# Nanobody replacements against RNA polymerase subunit G

The target is DNA-directed RNA polymerase subunit G from the archaeal class Thermoprotei, and the sequence used may represent just one domain. The binder is a 116-residue nanobody (VHH).

Target sequence: MMKRFNCTVKNVEKHVLPRLFKVTCEVSGGGSLIFEFHEDLELSYSINESLTVTLADEKIQPGSNVDYCGKAFLYKVIDQEKEKIYLFSMGGYIFRFSLPSNIDELKVAESYYICVSKQQ

Starting binder: QVQLQESGGGLVQAGGSLRLSCAASGNISNFLAAGWYRQAPGKEREFVAGIYGGSTFYADSVKGRFTISRDNAKNTVYLQMNSLKPEDTAVYYCAAIELVSMRDYWGQGTQVTVSS

Predicted complex (target, then binder):
Amino acid sequence: MMKRFNCTVKNVEKHVLPRLFKVTCEVSGGGSLIFEFHEDLELSYSINESLTVTLADEKIQPGSNVDYCGKAFLYKVIDQEKEKIYLFSMGGYIFRFSLPSNIDELKVAESYYICVSKQQ
Amino acid sequence: QVQLQESGGGLVQAGGSLRLSCAASGNISNFLAAGWYRQAPGKEREFVAGIYGGSTFYADSVKGRFTISRDNAKNTVYLQMNSLKPEDTAVYYCAAIELVSMRDYWGQGTQVTVSS
């Protein structure tokens, strides 16, 4: 399984904890993505920047434009009226997908791989 | 509707102790992360202590004197402040991120005054 999400950055803000940042994105076709990163990764995101986020059940070979990759543990799935929320822990930091439809292949308590790439 | 509420502030002599609590008003999921900040008059707000998952973090000025902890059953974060100094005088603010929504919440602050 491999899913790609085209995302637009809508907010970049300091986390409530120092040295962490929180990025909020709108997903093309509906939904949102929120992810955290530590300043030591030396990443920079701007509002309206386009990202590709890849979610897979096998290790992803990173391309030259990949900012951030890692093994992601799916620890919680929450059903809400108009969305399904997937909470992943990657390196101790959260990736949160909120999507209007299911990703039926995903199972709680299993590990996946997530990469974040900038679009040219 | 949902707000963080600090309690436990007050006046204390130098060398004394206080315990601050931070609780959500209303039903929200457990905190992903929480922290304490403080602001003295005429100064910028500064980080004091934080907890993220099982890890704790402290500003250098409070290491060894302050301890942050959490009670997930009560959805409450604590700051135990020992060996208080006049320099610790400030309004203390709780901040947290809710686990499910990842929304930020801030409290209104509680005054801590340490007299010499």
């Amino acid at each position: 399984m491999m899913k790609r999400f085209n995302c637009t950055v809508k907010n970049v803000e300091k986390h409530v904890l120092p040295r962490l940042f929180k990025v909020t994105c709108e997903v093309s076709g509906g939904g949102s993505l929120i992810f955290e990163f530590h300043e030591d990764l030396e990443l920079s995101y701007s509002i309206n920047e386009s990202l590709t986020v890849t979610l897979a059940d096998e290790k992803i070979q990173p391309g030259s434009n990949v900012d951030y990759c890692g093994k992601a543990f799916l620890y919680k799935v929450i059903d809400q009226e108009k969305e399904k929320i997937y909470l992943f822990s990657m390196g101790g930091y959260i990736f949160r997908f909120s999507l209007p439809s299911n990703i039926d292949e995903l199972k709680v308590a299993e590990s996946y791989y997530i990469c974040v790439s900038k679009q040219q | 509707q949902v707000q963080l509420q600090e309690s436990g502030g007050g006046l204390v002599q130098a060398g004394g102790s206080l315990r601050l609590s931070c609780a959500a008003s209303g039903n929200i999921s457990n905190f992903l992360a929480a922290g304490w900040y403080r602001q003295a008059p005429g100064k910028e707000r500064e980080f004091v202590a934080g907890i993220y998952g099982g890890s704790t973090f402290y500003a250098d000025s409070v290491k060894g004197r302050f301890t942050i902890s959490r009670d997930n059953a009560k959805n409450t974060v604590y700051l135990q402040m020992n060996s208080l100094k006049p320099e610790d005088t400030a309004v203390y603010y709780c901040a947290a991120i809710e686990l499910v929504s990842m929304r930020d919440y801030w409290g209104q602050g509680t005054q801590v005054t340490v007299s010499s």

Numbering runs sequentially along each chain, without an antibody numbering scheme. The target site includes a loop carrying H15, V16, L17 and P18, and the loop residue G92. The neighbouring strands present charged side chains (E13, K14, K22, E36, R96) and nonpolar or aromatic ones (L20, I34, Y75, I78, L87, Y93, I94).

In the starting model, the binder's framework residues Y37 and F47 rest on target V16 and P18. Y52 of CDR2 lies beside target E36, while CDR3 stretches from target V16 across K22 and R96 to I78.

Every structure here, and every gain, loss or tie, is a computational estimate rather than a measurement. In each round, a script makes replacements in the best binder so far, the incumbent, and the variant is compared with it.

## Round 1: L32Q and A34S

With L32Q and A34S, both in CDR1, predicted affinity decreases. Binder Q32 lies against target I94 as the leucine does, and S34, like the alanine, only grazes target L17. Elsewhere, binder L99 loses contact with target Y75. Polar groups may be poor partners for these nonpolar surfaces, but the two effects cannot be separated. The starting binder remains the incumbent.

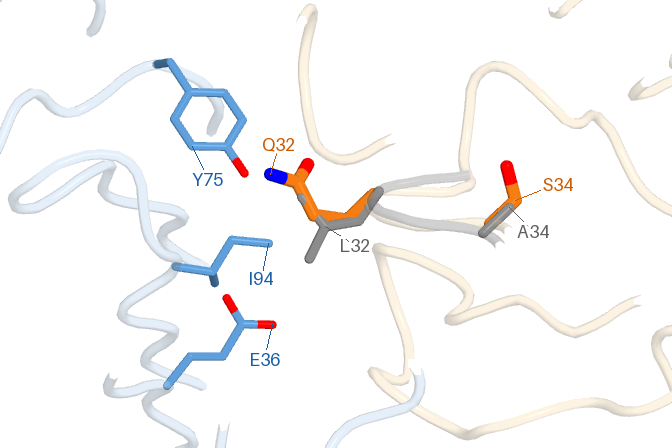
L32Q and A34S with target E36, Y75 and I94, showing old side chains in gray, new ones in orange and target residues in blue. Only one of the repeated predictions is pictured each time, with dashes for its possible hydrogen bonds; the text follows the consensus of the predictions, so the two can differ.

## Round 2: V100F and D104P

The CDR3 pair V100F and D104P is expected to hurt severely. In the incumbent, binder V100 touches target I78 and hydrogen-bonds through its backbone to R96, while binder D104 forms a salt bridge with target K22. The variant cannot be placed reliably on the target. Phenylalanine's bulk or proline's constrained backbone could each disturb the loop, and neither replacement is kept.

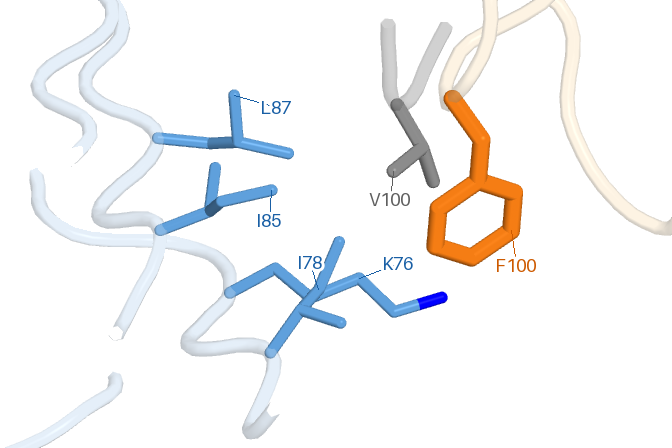
V100F beside target K76, I78, I85 and L87.

## Round 3: S101I

S101I, in CDR3, makes the modelled interaction much weaker and is discarded. The serine only brushes target I34 and R96, and the variant yields no dependable model of the complex, so contacts do not explain the loss. Serine may support a loop shape that the larger, branched isoleucine disfavors.

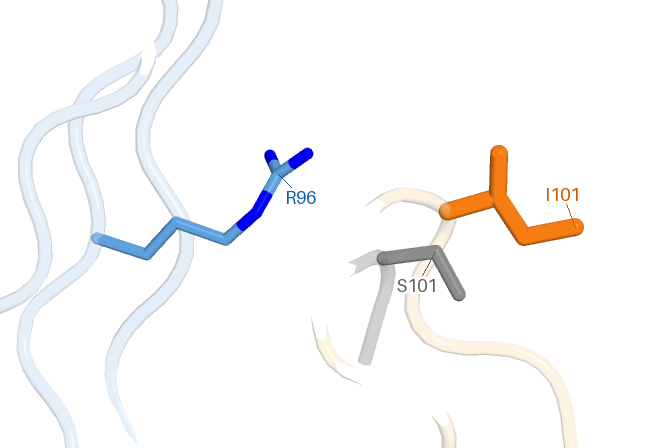
S101I and target R96.

## Round 4: Y52N and D104K

Combining Y52N in CDR2 with D104K in CDR3 leaves predicted affinity about level. Binder N52 preserves the tyrosine's hydrogen bonds to target E36 and the G92 backbone, along with its L17 contact, but no longer reaches H15, L20 or Y93.

Binder K104 gives up the salt bridge to target K22 and forms one with E13, whose negative charge sits uncomfortably near the original aspartate. It also hydrogen-bonds to the target's K14 backbone. Gains and losses may be cancelling, and the incumbent stands.

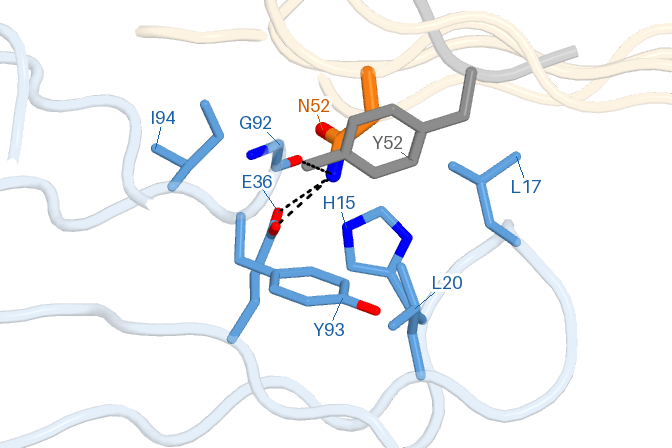
Y52N among target H15, L17, L20, E36, G92 and Y93.

## Round 5: R103Y

Predicted affinity falls sharply with R103Y in CDR3. The arginine has only marginal contact with target K22, and the tyrosine variant has no trustworthy bound arrangement. The interface offers no clear explanation, though a role for arginine in shaping the binder's own loop is possible. R103 stays.

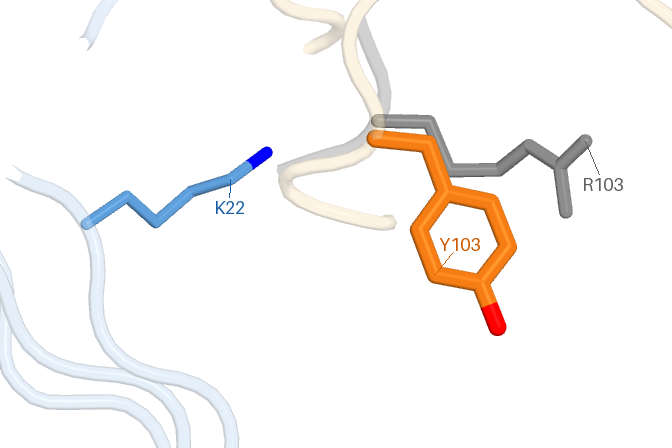
R103Y next to target K22.

## Round 6: A33S and D104K

A33S in CDR1, together with D104K, has an essentially neutral effect on the modelled interaction. Binder A33 rests on target L17, whereas S33 merely skims H15 and V16. Binder K104 keeps the V16 contact and hydrogen-bonds to the backbone of target K14 and H15, this time without an E13 salt bridge. The original salt bridge to K22 appears dispensable, but the pair is not adopted.

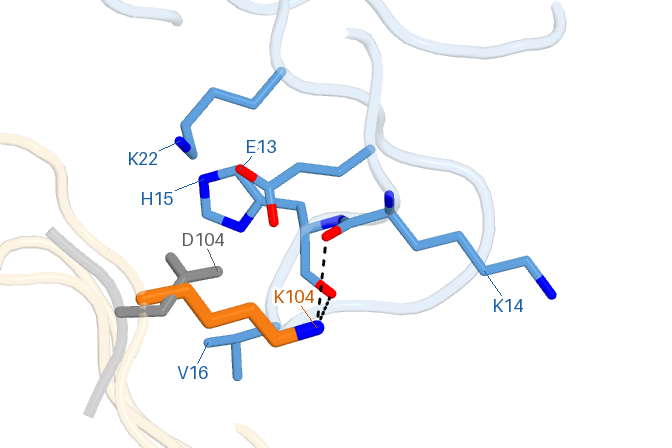
D104K with target E13, K14, H15, V16 and K22.

## Round 7: G50Y and Y52F

The modelled interaction gets far weaker with the CDR2 replacements G50Y and Y52F. Binder G50 sits at the edge of contact with target L17, where a tyrosine ring may not fit. Phenylalanine at 52 lacks a hydroxyl to offer target E36. With no reliable placement of the variant, either could be responsible, and both are dropped.

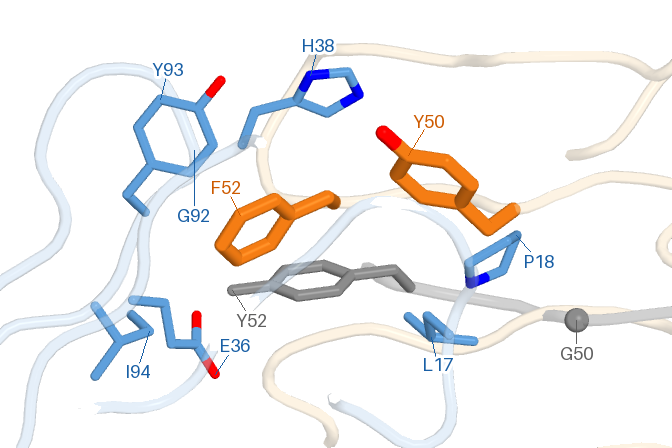
G50Y and Y52F near target L17, P18, E36, G92 and Y93.

## Round 8: Y52L

Y52L alone is expected to hurt badly. Leucine could in principle cover nonpolar target residues such as L17 and L20, but its side chain cannot hydrogen-bond to E36 as the tyrosine does. The variant has no credible binding geometry, which suggests that hydrophobic contact is insufficient here. The incumbent keeps Y52.

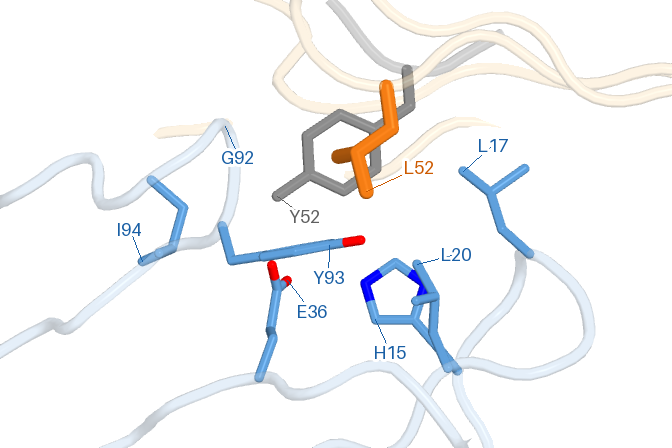
Y52L facing target H15, L17, L20, E36 and Y93.

## Round 9: Y52N

When Y52N is made by itself, predicted affinity decreases. The hydrogen bonds to target E36 and G92 survive, but the shorter side chain again loses H15, L20 and Y93. Binder Y37 and A95 also lose their packing against target V16, although binder L99 gains contacts with target L87 and R96.

Asparagine seems to supply the polar chemistry without enough surface, and it is not kept. Comparison with round 4 suggests that D104K offsets this loss.

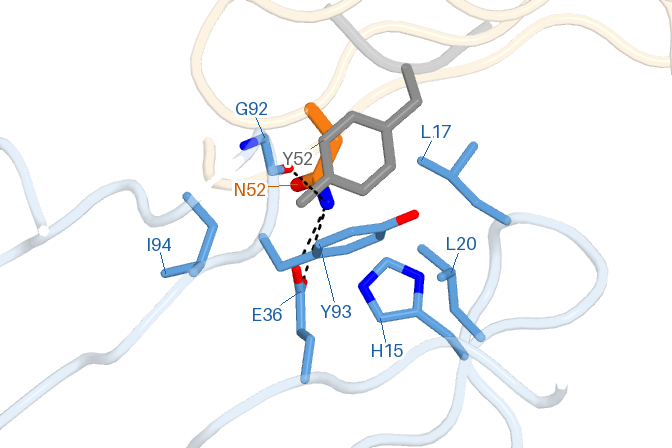
Y52N with target H15, L17, L20, E36 and G92.

## Round 10: I51Y and I97W

Making I51Y in CDR2 and I97W in CDR3 lowers predicted affinity steeply. Binder I51 hardly reaches target L17, while binder I97 nestles against target H15 and V16. The variant settles into no convincing complex. The large rings may crowd the target loop or distort the nanobody, and neither can be singled out. Both isoleucines remain.

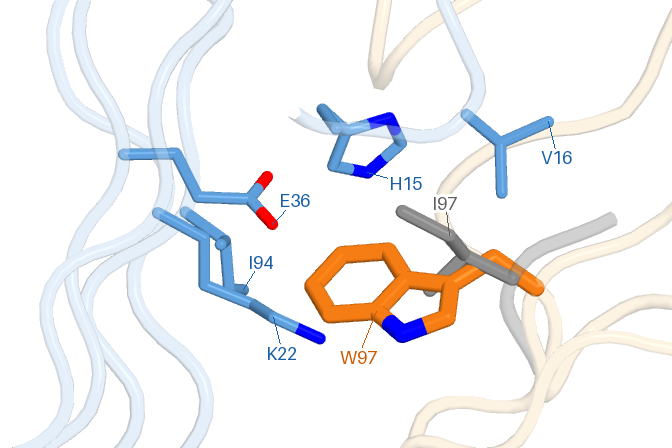
I97W near target H15, V16, K22, E36 and I94.

## Round 11: A33V and V100S

A33V in CDR1 and V100S in CDR3 together neither help nor hurt appreciably in the prediction. Binder V33 maintains the contact with target L17. Binder S100 loses target I78 but retains the hydrogen bond to R96, which comes from the binder's backbone and so needs no particular side chain. Binder Y52 trades its backbone partner, target G92, for I94. The incumbent is unchanged.

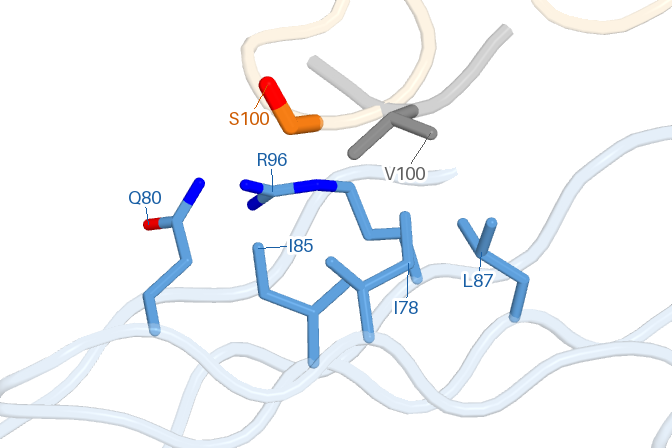
V100S beside target I78, L87 and R96.

## Round 12: A34K and Y52I

A34K in CDR1 with Y52I in CDR2 weakens the modelled interaction greatly. Lysine puts a long, charged side chain where alanine just meets the nonpolar target L17. Isoleucine, like leucine, has no polar group for target E36. Both are plausible liabilities, but the variant's placement is too uncertain to tell, and it is set aside.

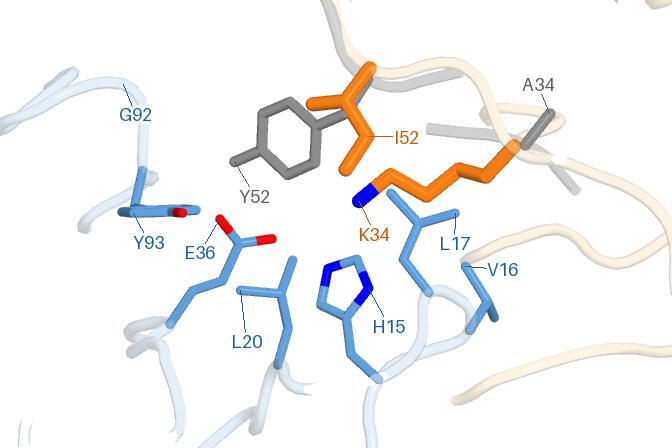
Y52I and A34K, with the variant laid onto the earlier design's pose, near target H15, V16, L17, E36 and Y93.

## Round 13: Y52F

Y52F on its own causes a large decrease in predicted affinity and is rejected. The ring remains and only the hydroxyl goes, yet no well-defined complex emerges. This is the cleanest evidence so far that binder position 52 needs a hydrogen-bonding group, probably for target E36. It also means that the loss in round 7 cannot be pinned on G50Y.

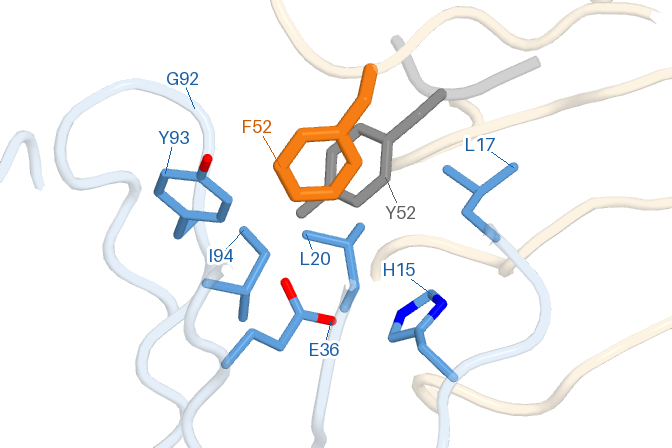
Y52F among target H15, L17, L20, E36, G92 and Y93.

## Round 14: F57Y and D104T

With F57Y in CDR2 and D104T in CDR3, predicted affinity increases. Binder F57 has no consistent target contact, whereas Y57 leans on target L17, which binder F47 now also reaches. T104 replaces the salt bridge to target K22 with a hydrogen bond and removes the negative charge near E13.

Some packing is lost, including binder A33 against target L17 and binder Y52 against target L20. The benefit could come from the new L17 contacts, reduced repulsion or both. This variant becomes the incumbent.

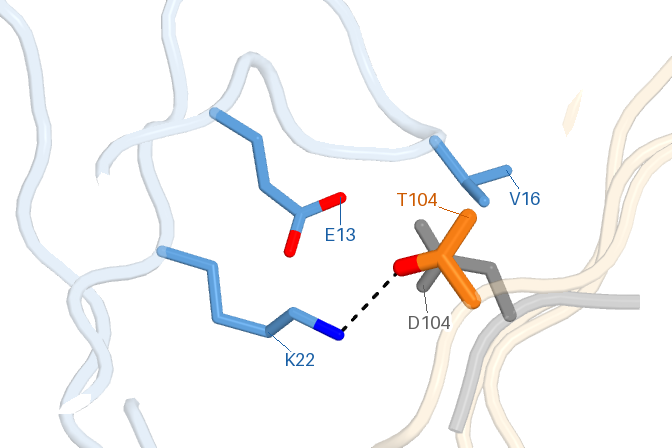
D104T with target E13, V16 and K22.

## Round 15: A34V and T104D

A34V in CDR1 plus the reversion T104D is expected to hurt substantially. Valine enlarges a side chain that only just meets target V16. Aspartate replaces the threonine bonded to target K22 and presumably restores the repulsion with E13. No reliable complex is available to apportion the loss, and the round 14 incumbent stands.

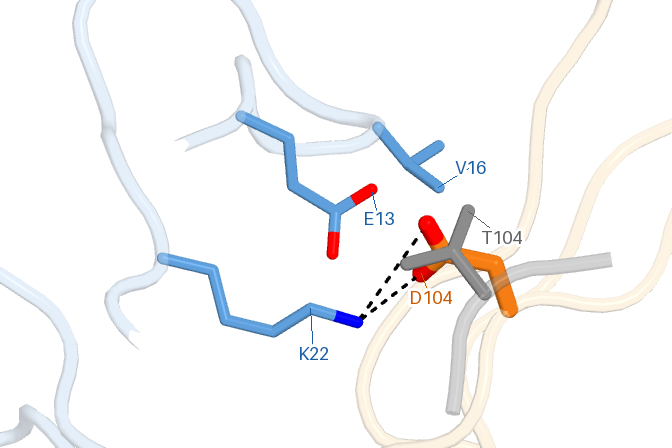
T104D near target E13, V16 and K22.

## Round 16: A34V and Y52R

The modelled interaction gets stronger when A34V is paired with Y52R. Binder R52 forms a salt bridge with target E36, where tyrosine offers a neutral hydrogen bond. It also hydrogen-bonds to target H15 and the G92 backbone while staying against L17. Binder V34 only skims target V16 and L17, and binder A33 regains its L17 contact as F47 loses its own.

Arginine's reach and positive charge seem well matched to this spot, although its effect is not isolated. Valine at 34 is evidently tolerated here, which shifts suspicion in round 15 toward T104D. Both replacements enter the incumbent.

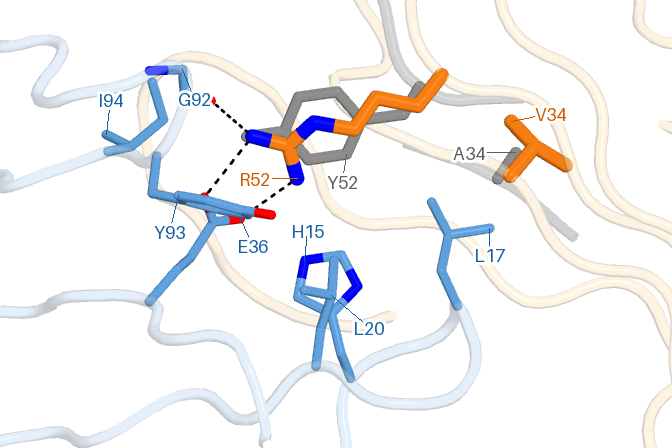
Y52R and A34V with target H15, L17, L20, E36 and G92.

## Round 17: G50T

G50T in CDR2 brings a large drop in predicted affinity. Threonine makes fuller contact with target L17 than glycine does, but binder A33 and Y57 lose that residue, and binder R52 loses its hydrogen bond to target H15. New CDR3 contacts with target V16, L17 and L87 do not compensate. Glycine probably leaves the room that L17 needs to sit among its other partners, and it is retained.

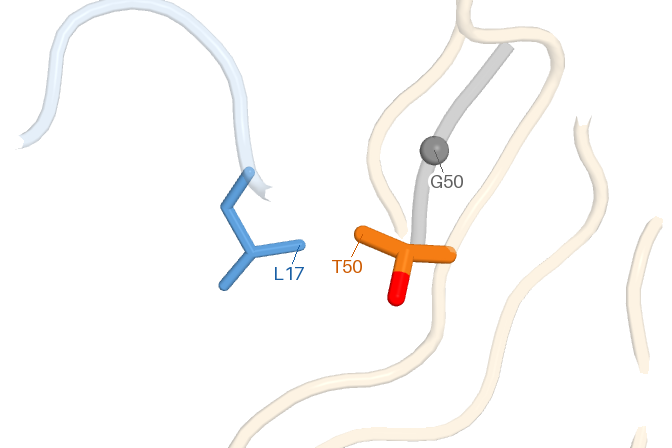
G50T and target L17.

## Round 18: T104I

T104I in CDR3 is expected to help, and it joins the incumbent. Isoleucine surrenders the hydrogen bond to target K22 and instead lies against E13 and V16. The bond between binder R52 and target H15 also disappears. Because this replacement is made alone, it suggests that nonpolar coverage at 104 is worth more than threonine's polar link to K22.

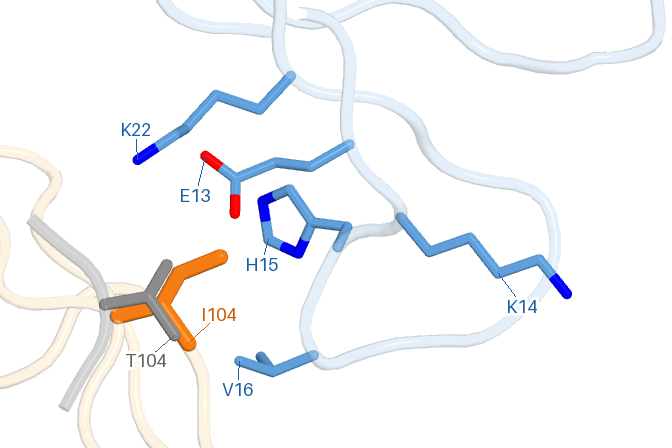
T104I among target E13, K14, H15, V16 and K22.

## The resulting binder

The best design overall carries A34V, Y52R, F57Y and D104I relative to the start. Its predicted affinity is much higher, and its interface is modelled with confidence.

Final binder: QVQLQESGGGLVQAGGSLRLSCAASGNISNFLAVGWYRQAPGKEREFVAGIRGGSTYYADSVKGRFTISRDNAKNTVYLQMNSLKPEDTAVYYCAAIELVSMRIYWGQGTQVTVSS

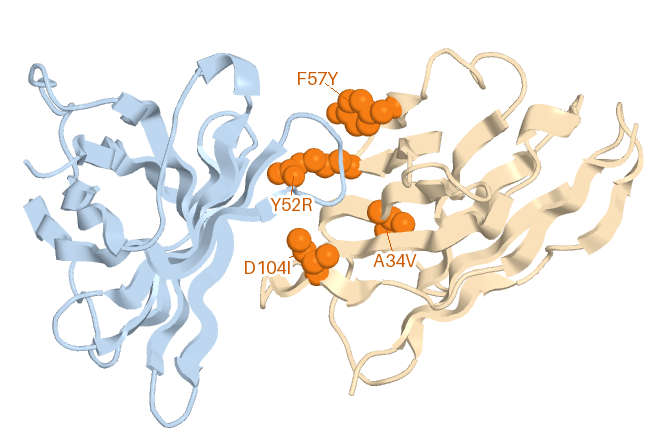
The whole final complex, with the target in pale blue, the binder in pale orange and the side chains that differ from the start as orange spheres.

## What this target wants from a binder

The predictions favor a close, largely nonpolar fit around the target loop from H15 to P18. Binder Y37, A95, I97 and I104 surround V16, with Y37 also bonding to its backbone. Binder A33, R52 and Y57 meet L17, and F47 covers P18. Glycine is preferred at binder position 50, where threonine costs heavily despite adding contact.

At binder position 52, the models favor a long side chain that can donate hydrogen bonds to target E36. Arginine appears in the best design, tyrosine serves, and the shorter asparagine does less well than tyrosine. At 104, isoleucine is preferred to threonine, and a salt bridge to target K22 appears unnecessary.

Along the strands, binder V100 and M102 make backbone hydrogen bonds to target R96 and K22, respectively. M102 also spreads over target I34, E36, I94 and R96, and binder L32 meets I94, although neither position is tested alone.

The predictions argue against purely nonpolar side chains at 52 and, less firmly, against a negative charge at 104 beside target E13. They also disfavor S101I and R103Y, despite how little those positions touch the target. Large rings at 50, 51, 97 and 100, lysine at 34 and proline at 104 warrant caution, though each appears only as part of a pair.